Scientist: The target is protease synthase and sporulation negative regulatory protein PAI 1, from Bacillota: MNLVFKKITTDDIAKLQQIAKDTFRETFGHHNTDAELAAYFNTAFSHETLTKEVLNPESQHYFAILDGTIAGYLKLNQGAAQTEQELENAFEVQRIYVLQAFQGQGLGKFLFEKALQLACETDCEWVWLGVWDQNYKAQRFYAKYQFERFGEHQFPVADKVDTDWLLRRSVASLQAQFGNK

The starting nanobody, numbered sequentially along its chain, is: QVQLQESGGGLVQAGGSLRLSCAASGRTYRPELMGWFRQAPGKEREFVAAVIWDVGVPYYADSVKGRFTISRDNAKNTVFLQMNSLKPEDTAVYYCAGASNPFDPAKERYYFYWGKGTQVTVSS

Computed backbone of the complex, before any changes:
Amino acid sequence: MNLVFKKITTDDIAKLQQIAKDTFRETFGHHNTDAELAAYFNTAFSHETLTKEVLNPESQHYFAILDGTIAGYLKLNQGAAQTEQELENAFEVQRIYVLQAFQGQGLGKFLFEKALQLACETDCEWVWLGVWDQNYKAQRFYAKYQFERFGEHQFPVADKVDTDWLLRRSVASLQAQFGNK
Amino acid sequence: QVQLQESGGGLVQAGGSLRLSCAASGRTYRPELMGWFRQAPGKEREFVAAVIWDVGVPYYADSVKGRFTISRDNAKNTVFLQMNSLKPEDTAVYYCAGASNPFDPAKERYYFYWGKGTQVTVSS
Repeated sequence: MNLVFKKITTDDIAKLQQIAKDTFRETFGHHNTDAELAAYFNTAFSHETLTKEVLNPESQHYFAILDGTIAGYLKLNQGAAQTEQELENAFEVQRIYVLQAFQGQGLGKFLFEKALQLACETDCEWVWLGVWDQNYKAQRFYAKYQFERFGEHQFPVADKVDTDWLLRRSVASLQAQFGNK
Repeated sequence: QVQLQESGGGLVQAGGSLRLSCAASGRTYRPELMGWFRQAPGKEREFVAAVIWDVGVPYYADSVKGRFTISRDNAKNTVFLQMNSLKPEDTAVYYCAGASNPFDPAKERYYFYWGKGTQVTVSS
């Protein structure tokens, strides 16, 4: 198997758009109509929106490419590009998604470990992410990497309120782990 | 919790300009989508403009396209609506609004955070 971690540039926007839409539909499509998904895709995953996100110097985007096929993607943020501002000097893993057809092959682990490696190359103090409070599988995954809850955030969506747990790990502890093995 | 405060409304003659501001405050996170809606007396509240906060991508109602410009200053947590070539039919209370997710910027049902409104009156 040939697994590649490739930085996304403005030459890749159409491909990024396609995998973002596909993974979003697979992950969140159950409670959304086709019209609602289309509206979200024309806003959050429009060509213009994604181009500006890729060009933002405080964000980074990567593909996971398995045997020449784009199978997943990763979005990482620092500074003002972060979705929450609770932590000073922090590195956010905002999006980590793998197409359903490629799940169960360690690609989520591959992308997450690449994100942690990139965090270790920065001056950031913290790596952090949000996870839905009912996503127990993802919570157990992050706990294996010694991420710990430091907060939560409720956000209203239409007629309901969702809660995300906010999880973090210090970059110093990551550097100590990878440096000492 | 996000709190929104509008300013910059007032009385202006047709053909004139106004700039509305909406300061967002609160801890924890910022809304991903910020927008402006307006309500004229006896009418339903209608979409005017919205912007994706992080990247500044704008959306406009057809009735204001080319005349109004939405922008934001992330450092000041402020959204602006520059209104040029104002017409009497632009007379309304203008509301700033915020949404956690950018589903459909034109549908008020997705906006959860609302300001108190600021009056804009355009005389003929």

Colleague: Every structure and outcome here is a computed prediction, with nothing measured in a lab.

Scientist: What do V57→I in the binder's CDR2 and Y113→V in CDR3 do?

Colleague: That mutant is predicted to bind worse. Isoleucine meets the same target residues as valine, E48, T49 and K52, while the smaller V113 loses the tyrosine's contact with target P156. Either change could be responsible, and the starting design remains our reference.

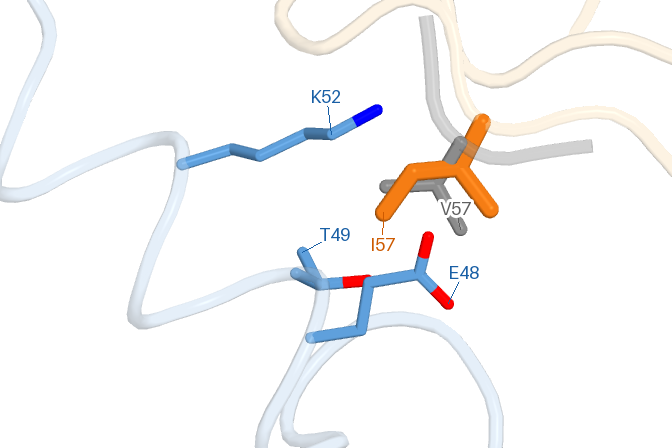
Binder V57→I beside target E48, T49 and K52, with the old side chain gray, the new one orange and the target blue. The close-ups each come from a single predicted structure, whose polar contacts are dashed; some don't hold up in repeat predictions, and the text doesn't count them.

Scientist: What about R30→V in CDR1 with R109→F in CDR3?

Colleague: Predicted binding is greatly reduced. In the reference, R30 hydrogen-bonds to the target backbone at A80 and Q82, and R109 forms a salt bridge with target E36. Neither hydrophobic replacement can do those jobs, but the mutant has no reliable placement, so the cause stays uncertain.

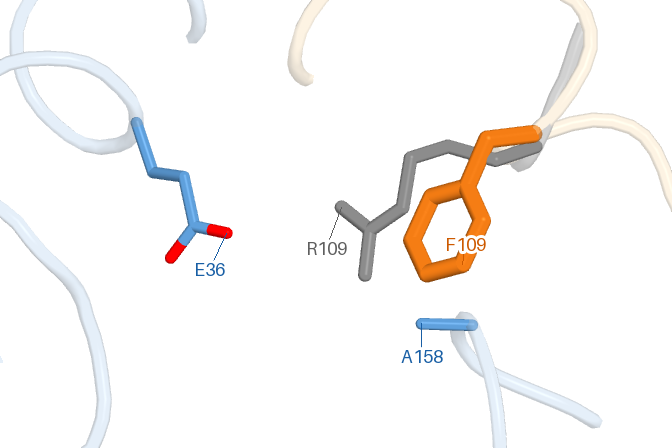
Binder R109→F near target E36 and A158, with the mutant laid onto the earlier pose.

Scientist: And D104→N in CDR3?

Colleague: It is predicted to be highly deleterious. D104 rests against A39 in a target helix, and with asparagine the binder's position becomes uncertain. The swap removes a charge while keeping nearly the same shape, and that contact doesn't explain so large an effect.

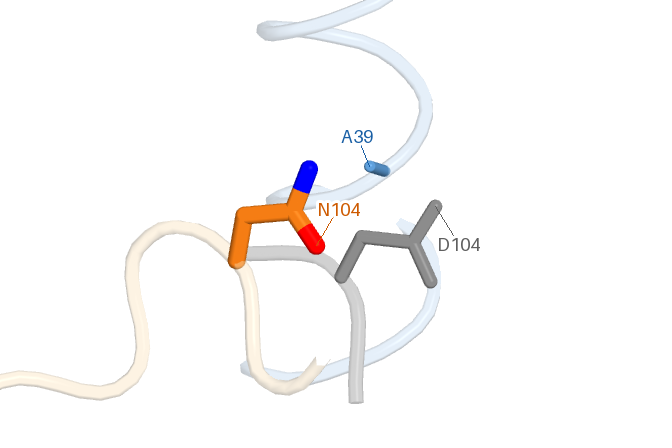
Binder D104→N beside target A39.

Scientist: Suppose D104→N comes with P102→L in the same loop?

Colleague: The modelled interaction gets stronger, and this pair becomes the reference. Proline touches target Y40 and A44 and makes a backbone hydrogen bond to T43. Leucine lacks that bond but lies against all three, while N104 stays beside A39. Since D104→N alone fares badly, leucine makes the difference here, perhaps by covering the helix better or freeing the loop's backbone.

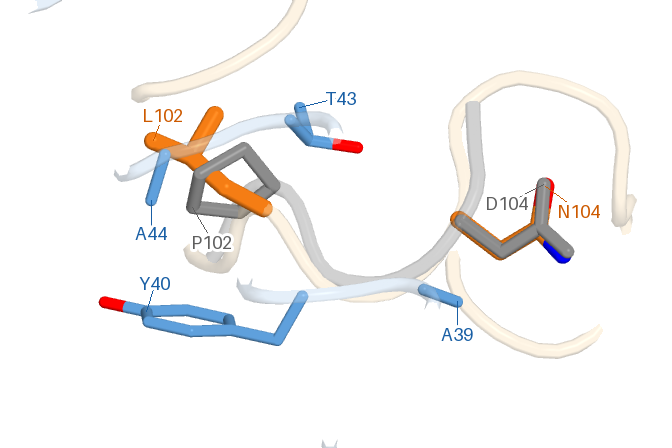
Binder P102→L and D104→N with target A39, Y40, T43 and A44.

Scientist: How does V57→T with L102→Y compare?

Colleague: It is predicted to bind much worse, and no dependable arrangement emerges. Threonine puts a hydroxyl where valine meets target E48 and K52, and tyrosine brings a large ring to leucine's site at Y40, T43 and A44. Either could disturb the fit, so the reference stands.

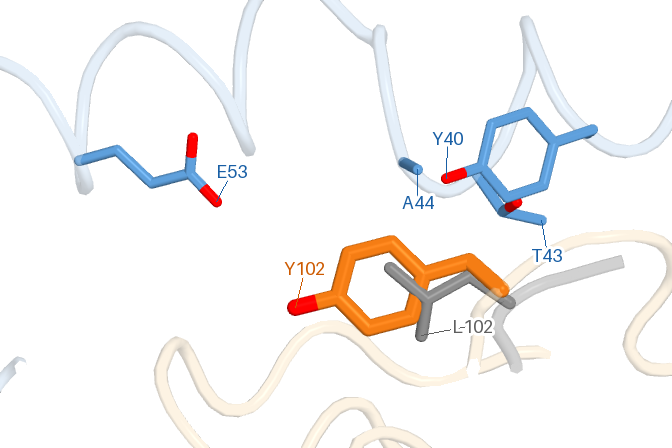
Binder L102→Y near target Y40, T43, A44 and E53.

Scientist: What happens with E32→Q in CDR1 and F112→S in CDR3?

Colleague: Predicted binding is improved, and both mutations join the reference. Binder position 32 has no lasting target contact either way. F112 lies along target P156, V157 and A158, whereas serine keeps the P156 contact and hydrogen-bonds to its backbone. Binder N101 also reaches target V157. A small polar residue may suit that exposed backbone, though removing the charge at 32 could contribute too.

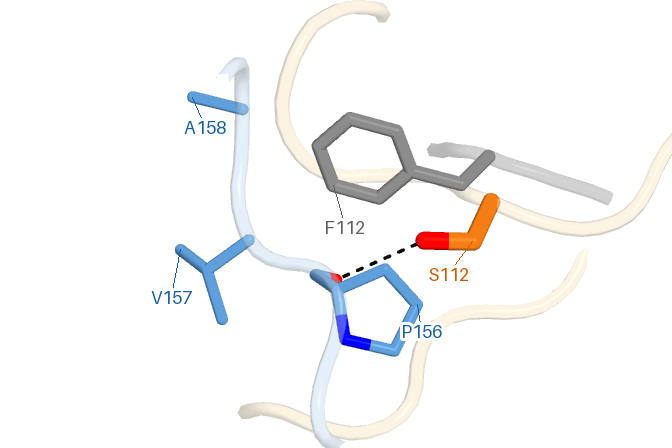
Binder F112→S beside target P156, V157 and A158.

Scientist: What about R30→E together with S100→N in CDR3?

Colleague: The pair is predicted to be harmful, so it isn't kept. Glutamate reverses the charge and loses arginine's hydrogen bonds to target A80 and Q82. S100 only grazes target F155 and P156, and asparagine makes no stable contact. The binder also sits differently, making blame hard to assign.

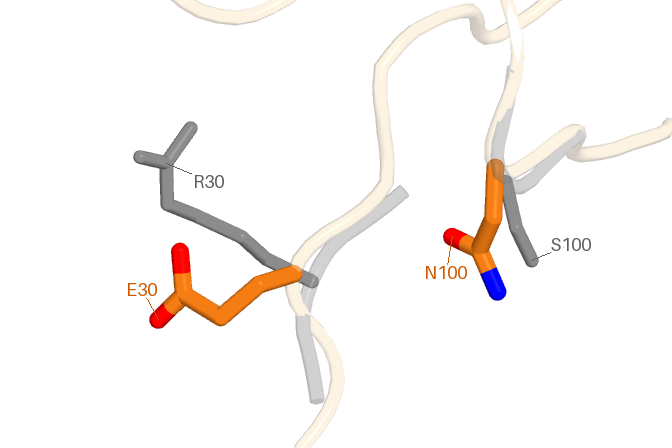
Binder R30→E and S100→N, with the old binder laid onto the new pose and no target residue close enough to draw.

Scientist: And V57→L by itself?

Colleague: The modelled interaction gets much weaker. Leucine keeps valine's contacts with target E48 and K52 and adds T49, so lost contacts don't explain it. The compact valine may simply fit this helix surface better, and it stays.

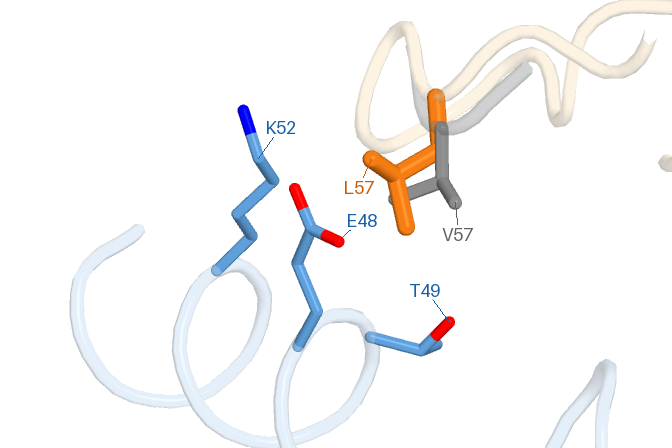
Binder V57→L against target E48, T49 and K52.

Scientist: What does F103→W in CDR3 do?

Colleague: It is predicted to be beneficial, and W103 enters the reference. Both residues touch target Y40 and share a backbone-to-backbone hydrogen bond with it. Tryptophan gives up target V157 but reaches F24, N32, E36 and L37, so its broader ring probably fills this partly hydrophobic site more completely. Binder Y59 also gains a hydrogen bond to the target's T43 backbone.

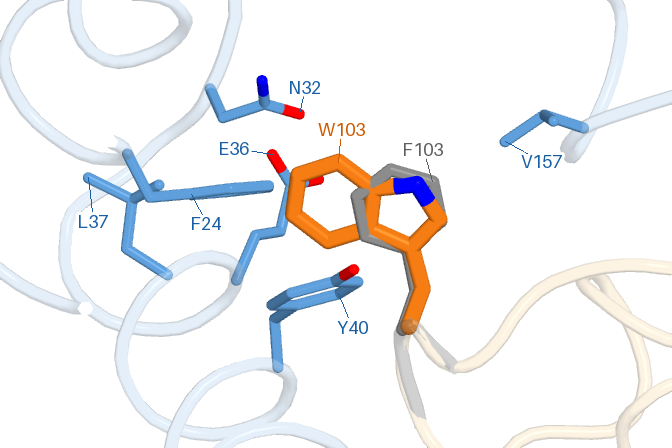
Binder F103→W among target F24, N32, E36, L37, Y40 and V157.

Scientist: How about N104→Y next door?

Colleague: That mutant is predicted to bind far worse, so asparagine stays. Tyrosine keeps the contact with target A39 and adds one with E36, hydrogen-bonding to its backbone. But binder R109 loses its salt bridge to E36, and binder Y59 its bond to T43. Those losses may outweigh the gains, which include binder S100 touching target F155.

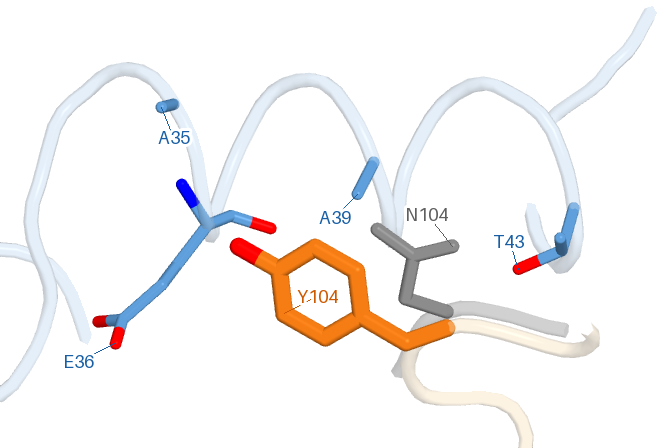
Binder N104→Y near target A35, E36, A39 and T43.

Scientist: What if L102→Y is paired with Y110→F, also in CDR3?

Colleague: Predicted binding is sharply reduced, with no trustworthy docking. Y110 leans on target V157, and phenylalanine removes only its hydroxyl. Tyrosine again replaces leucine at the target's Y40, T43 and A44. It now appears in two poor mutants, which is suggestive, although neither isolates it.

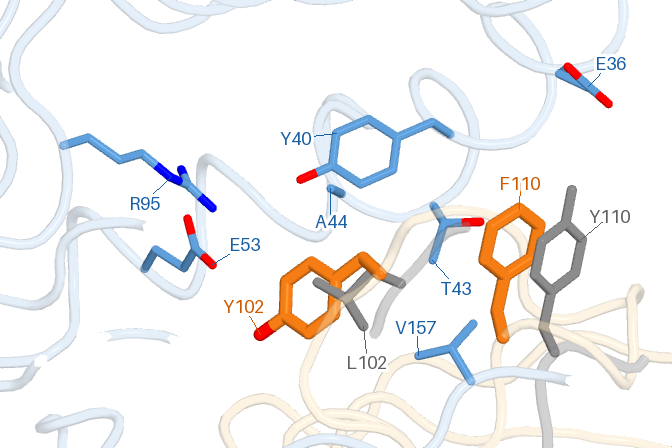
Binder L102→Y and Y110→F with target E36, Y40, T43, A44, E53, R95 and V157.

Scientist: And S100→T with P105→Y, both in CDR3?

Colleague: Together they are predicted to be deleterious. Serine brushes target H153 and F155, and threonine just as lightly brushes F155 and P156. Tyrosine meets target T43 as proline does, but binder Y59 loses its hydrogen bond there. Proline's rigidity may help shape the loop, though the two effects can't be separated.

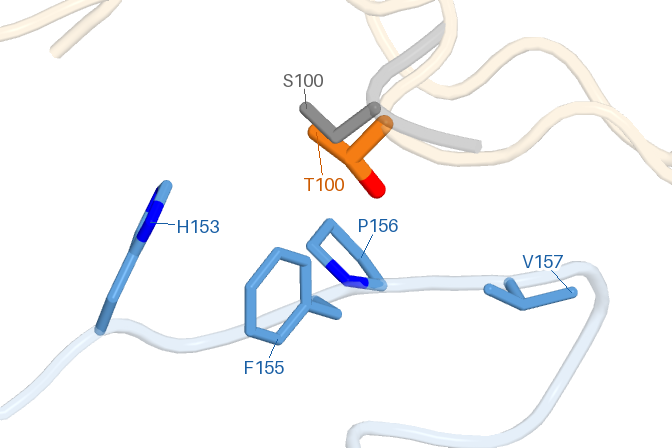
Binder S100→T near target H153, F155, P156 and V157.

Scientist: What comes of Y110→W and S112→I?

Colleague: The modelled interaction becomes far weaker, and the binder can't be placed with confidence. Tryptophan adds bulk where tyrosine meets target V157, and isoleucine lacks the hydroxyl that serine offers the P156 backbone. Crowding or the missing bond could be responsible, and the reference is unchanged.

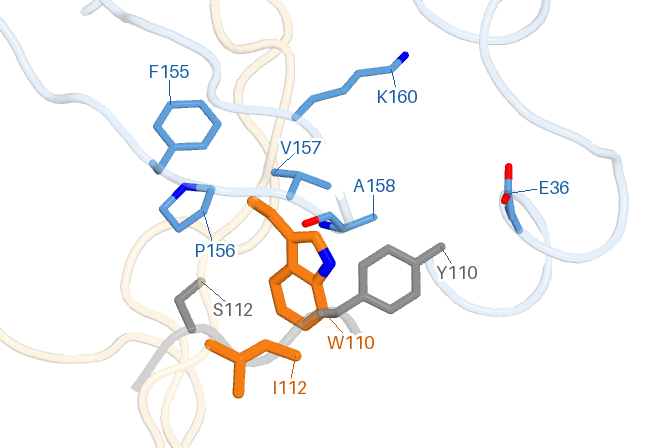
Binder Y110→W and S112→I near target E36, F155, P156, V157, A158 and K160, with the mutant laid onto the earlier pose.

Scientist: What about R30→M alone?

Colleague: It is predicted to be neutral, and the reference keeps arginine. Methionine loses the hydrogen bonds to target A80 and Q82 and has no persistent contact, while binder Y29 picks up target Q85. Those bonds therefore seem dispensable, and their loss alone probably doesn't explain the earlier mutants with valine or glutamate here.

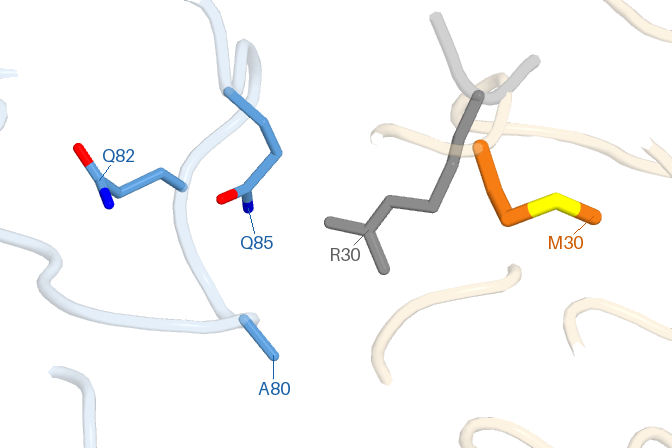
Binder R30→M near target A80, Q82 and Q85.

Scientist: And L102→F alone?

Colleague: Phenylalanine is predicted to be very harmful. It touches target Y40, T43 and A44 just as leucine does, and binder D54 gains a contact with target A81, so the contacts offer no clear cause. A flat, rigid ring may fit less well than a branched chain, which would also agree with the tyrosine mutants.

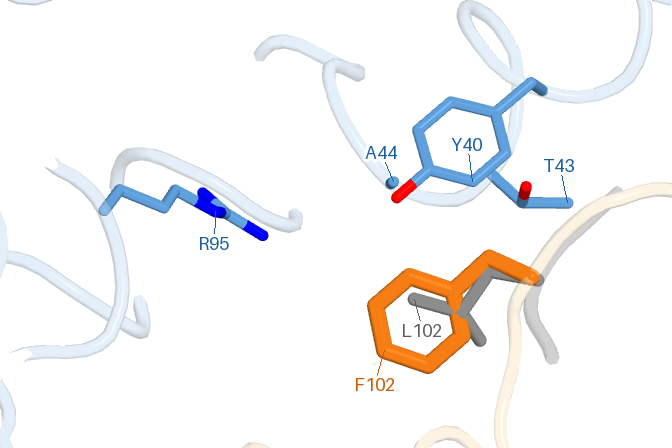
Binder L102→F near target Y40, T43, A44 and R95.

Scientist: How do W103→G and N104→D fare?

Colleague: That combination is predicted to bind much worse. Glycine abandons tryptophan's whole site, from target F24 to Y40, and makes only a backbone hydrogen bond to T43. Aspartate still touches target A39, while binder Y59 loses its bond to T43. The missing ring is the likelier cause, though it isn't tested alone.

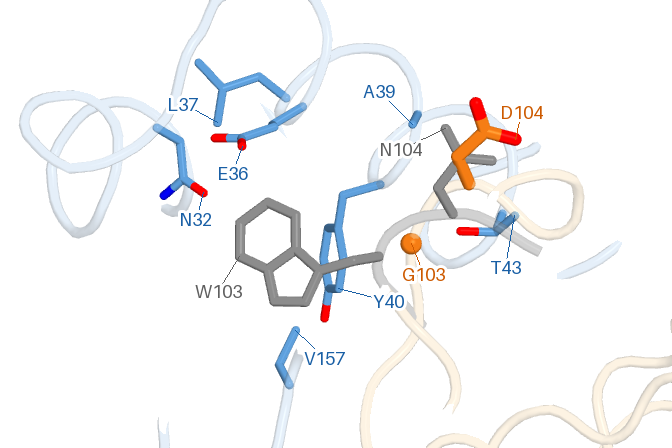
Binder W103→G and N104→D with target N32, E36, L37, A39, Y40, T43 and V157.

Scientist: What about Y59→H in CDR2 with L102→W?

Colleague: Predicted binding is reduced, so neither is kept. Y59 rests on target T43 and hydrogen-bonds to the backbone of N42 and T43, all of which the shorter histidine loses. W102 leaves leucine's position for the site lined by target F24, N32, E36, L37 and Y40, displacing binder W103, which now hydrogen-bonds to T43. That site seems to attract a large ring, but this rearranged mutant doesn't match the reference.

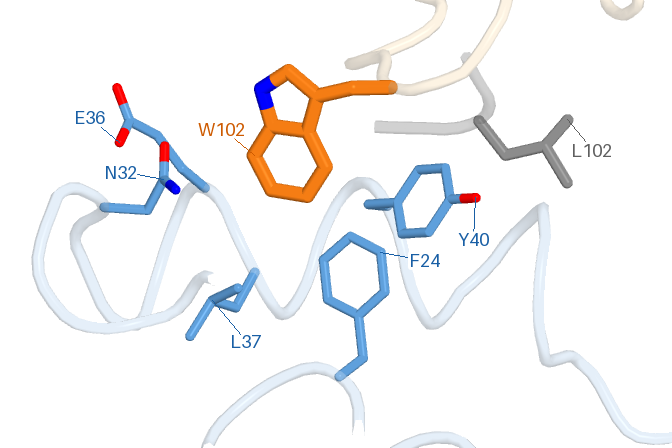
Binder L102→W among target F24, N32, E36, L37 and Y40, with the old binder laid onto the new pose.

Scientist: Which design comes out best overall?

Colleague: The one carrying E32→Q, P102→L, F103→W, D104→N and F112→S. It is predicted to bind far better than the start, with a confidently modelled interface. Its sequence is: QVQLQESGGGLVQAGGSLRLSCAASGRTYRPQLMGWFRQAPGKEREFVAAVIWDVGVPYYADSVKGRFTISRDNAKNTVFLQMNSLKPEDTAVYYCAGASNLWNPAKERYYSYWGKGTQVTVSS

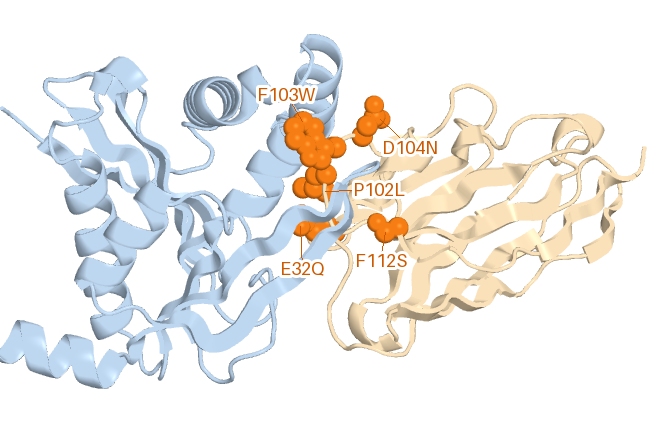
The whole final complex, with the target pale blue, the binder pale orange and side chains that differ from the start as orange spheres.

Scientist: So what does this target want from a binder?

Colleague: The predictions favor a CDR3 fitted closely to the target helix spanning E36 to A44. Binder position 103 wants a large aromatic, with tryptophan reaching toward target F24 and L37, and 102 wants a branched aliphatic, leucine, against Y40, T43 and A44. N104 does well alongside that leucine, but not with the original proline.

Around this core, the favored design keeps binder R109 paired with target E36, Y59 and P105 at target T43, Y110 against target V157, and a small polar S112 at the target's P156 backbone. These residues are only ever changed in pairs, so their individual value is less certain. Compact valine is preferred at binder position 57, while 30 tolerates methionine.

The predictions argue against aromatics at 102, tyrosine at 104, leucine at 57 and probably stripping the ring from 103. Extra contacts alone are no guide, since several mutants gain them and are still predicted to bind worse.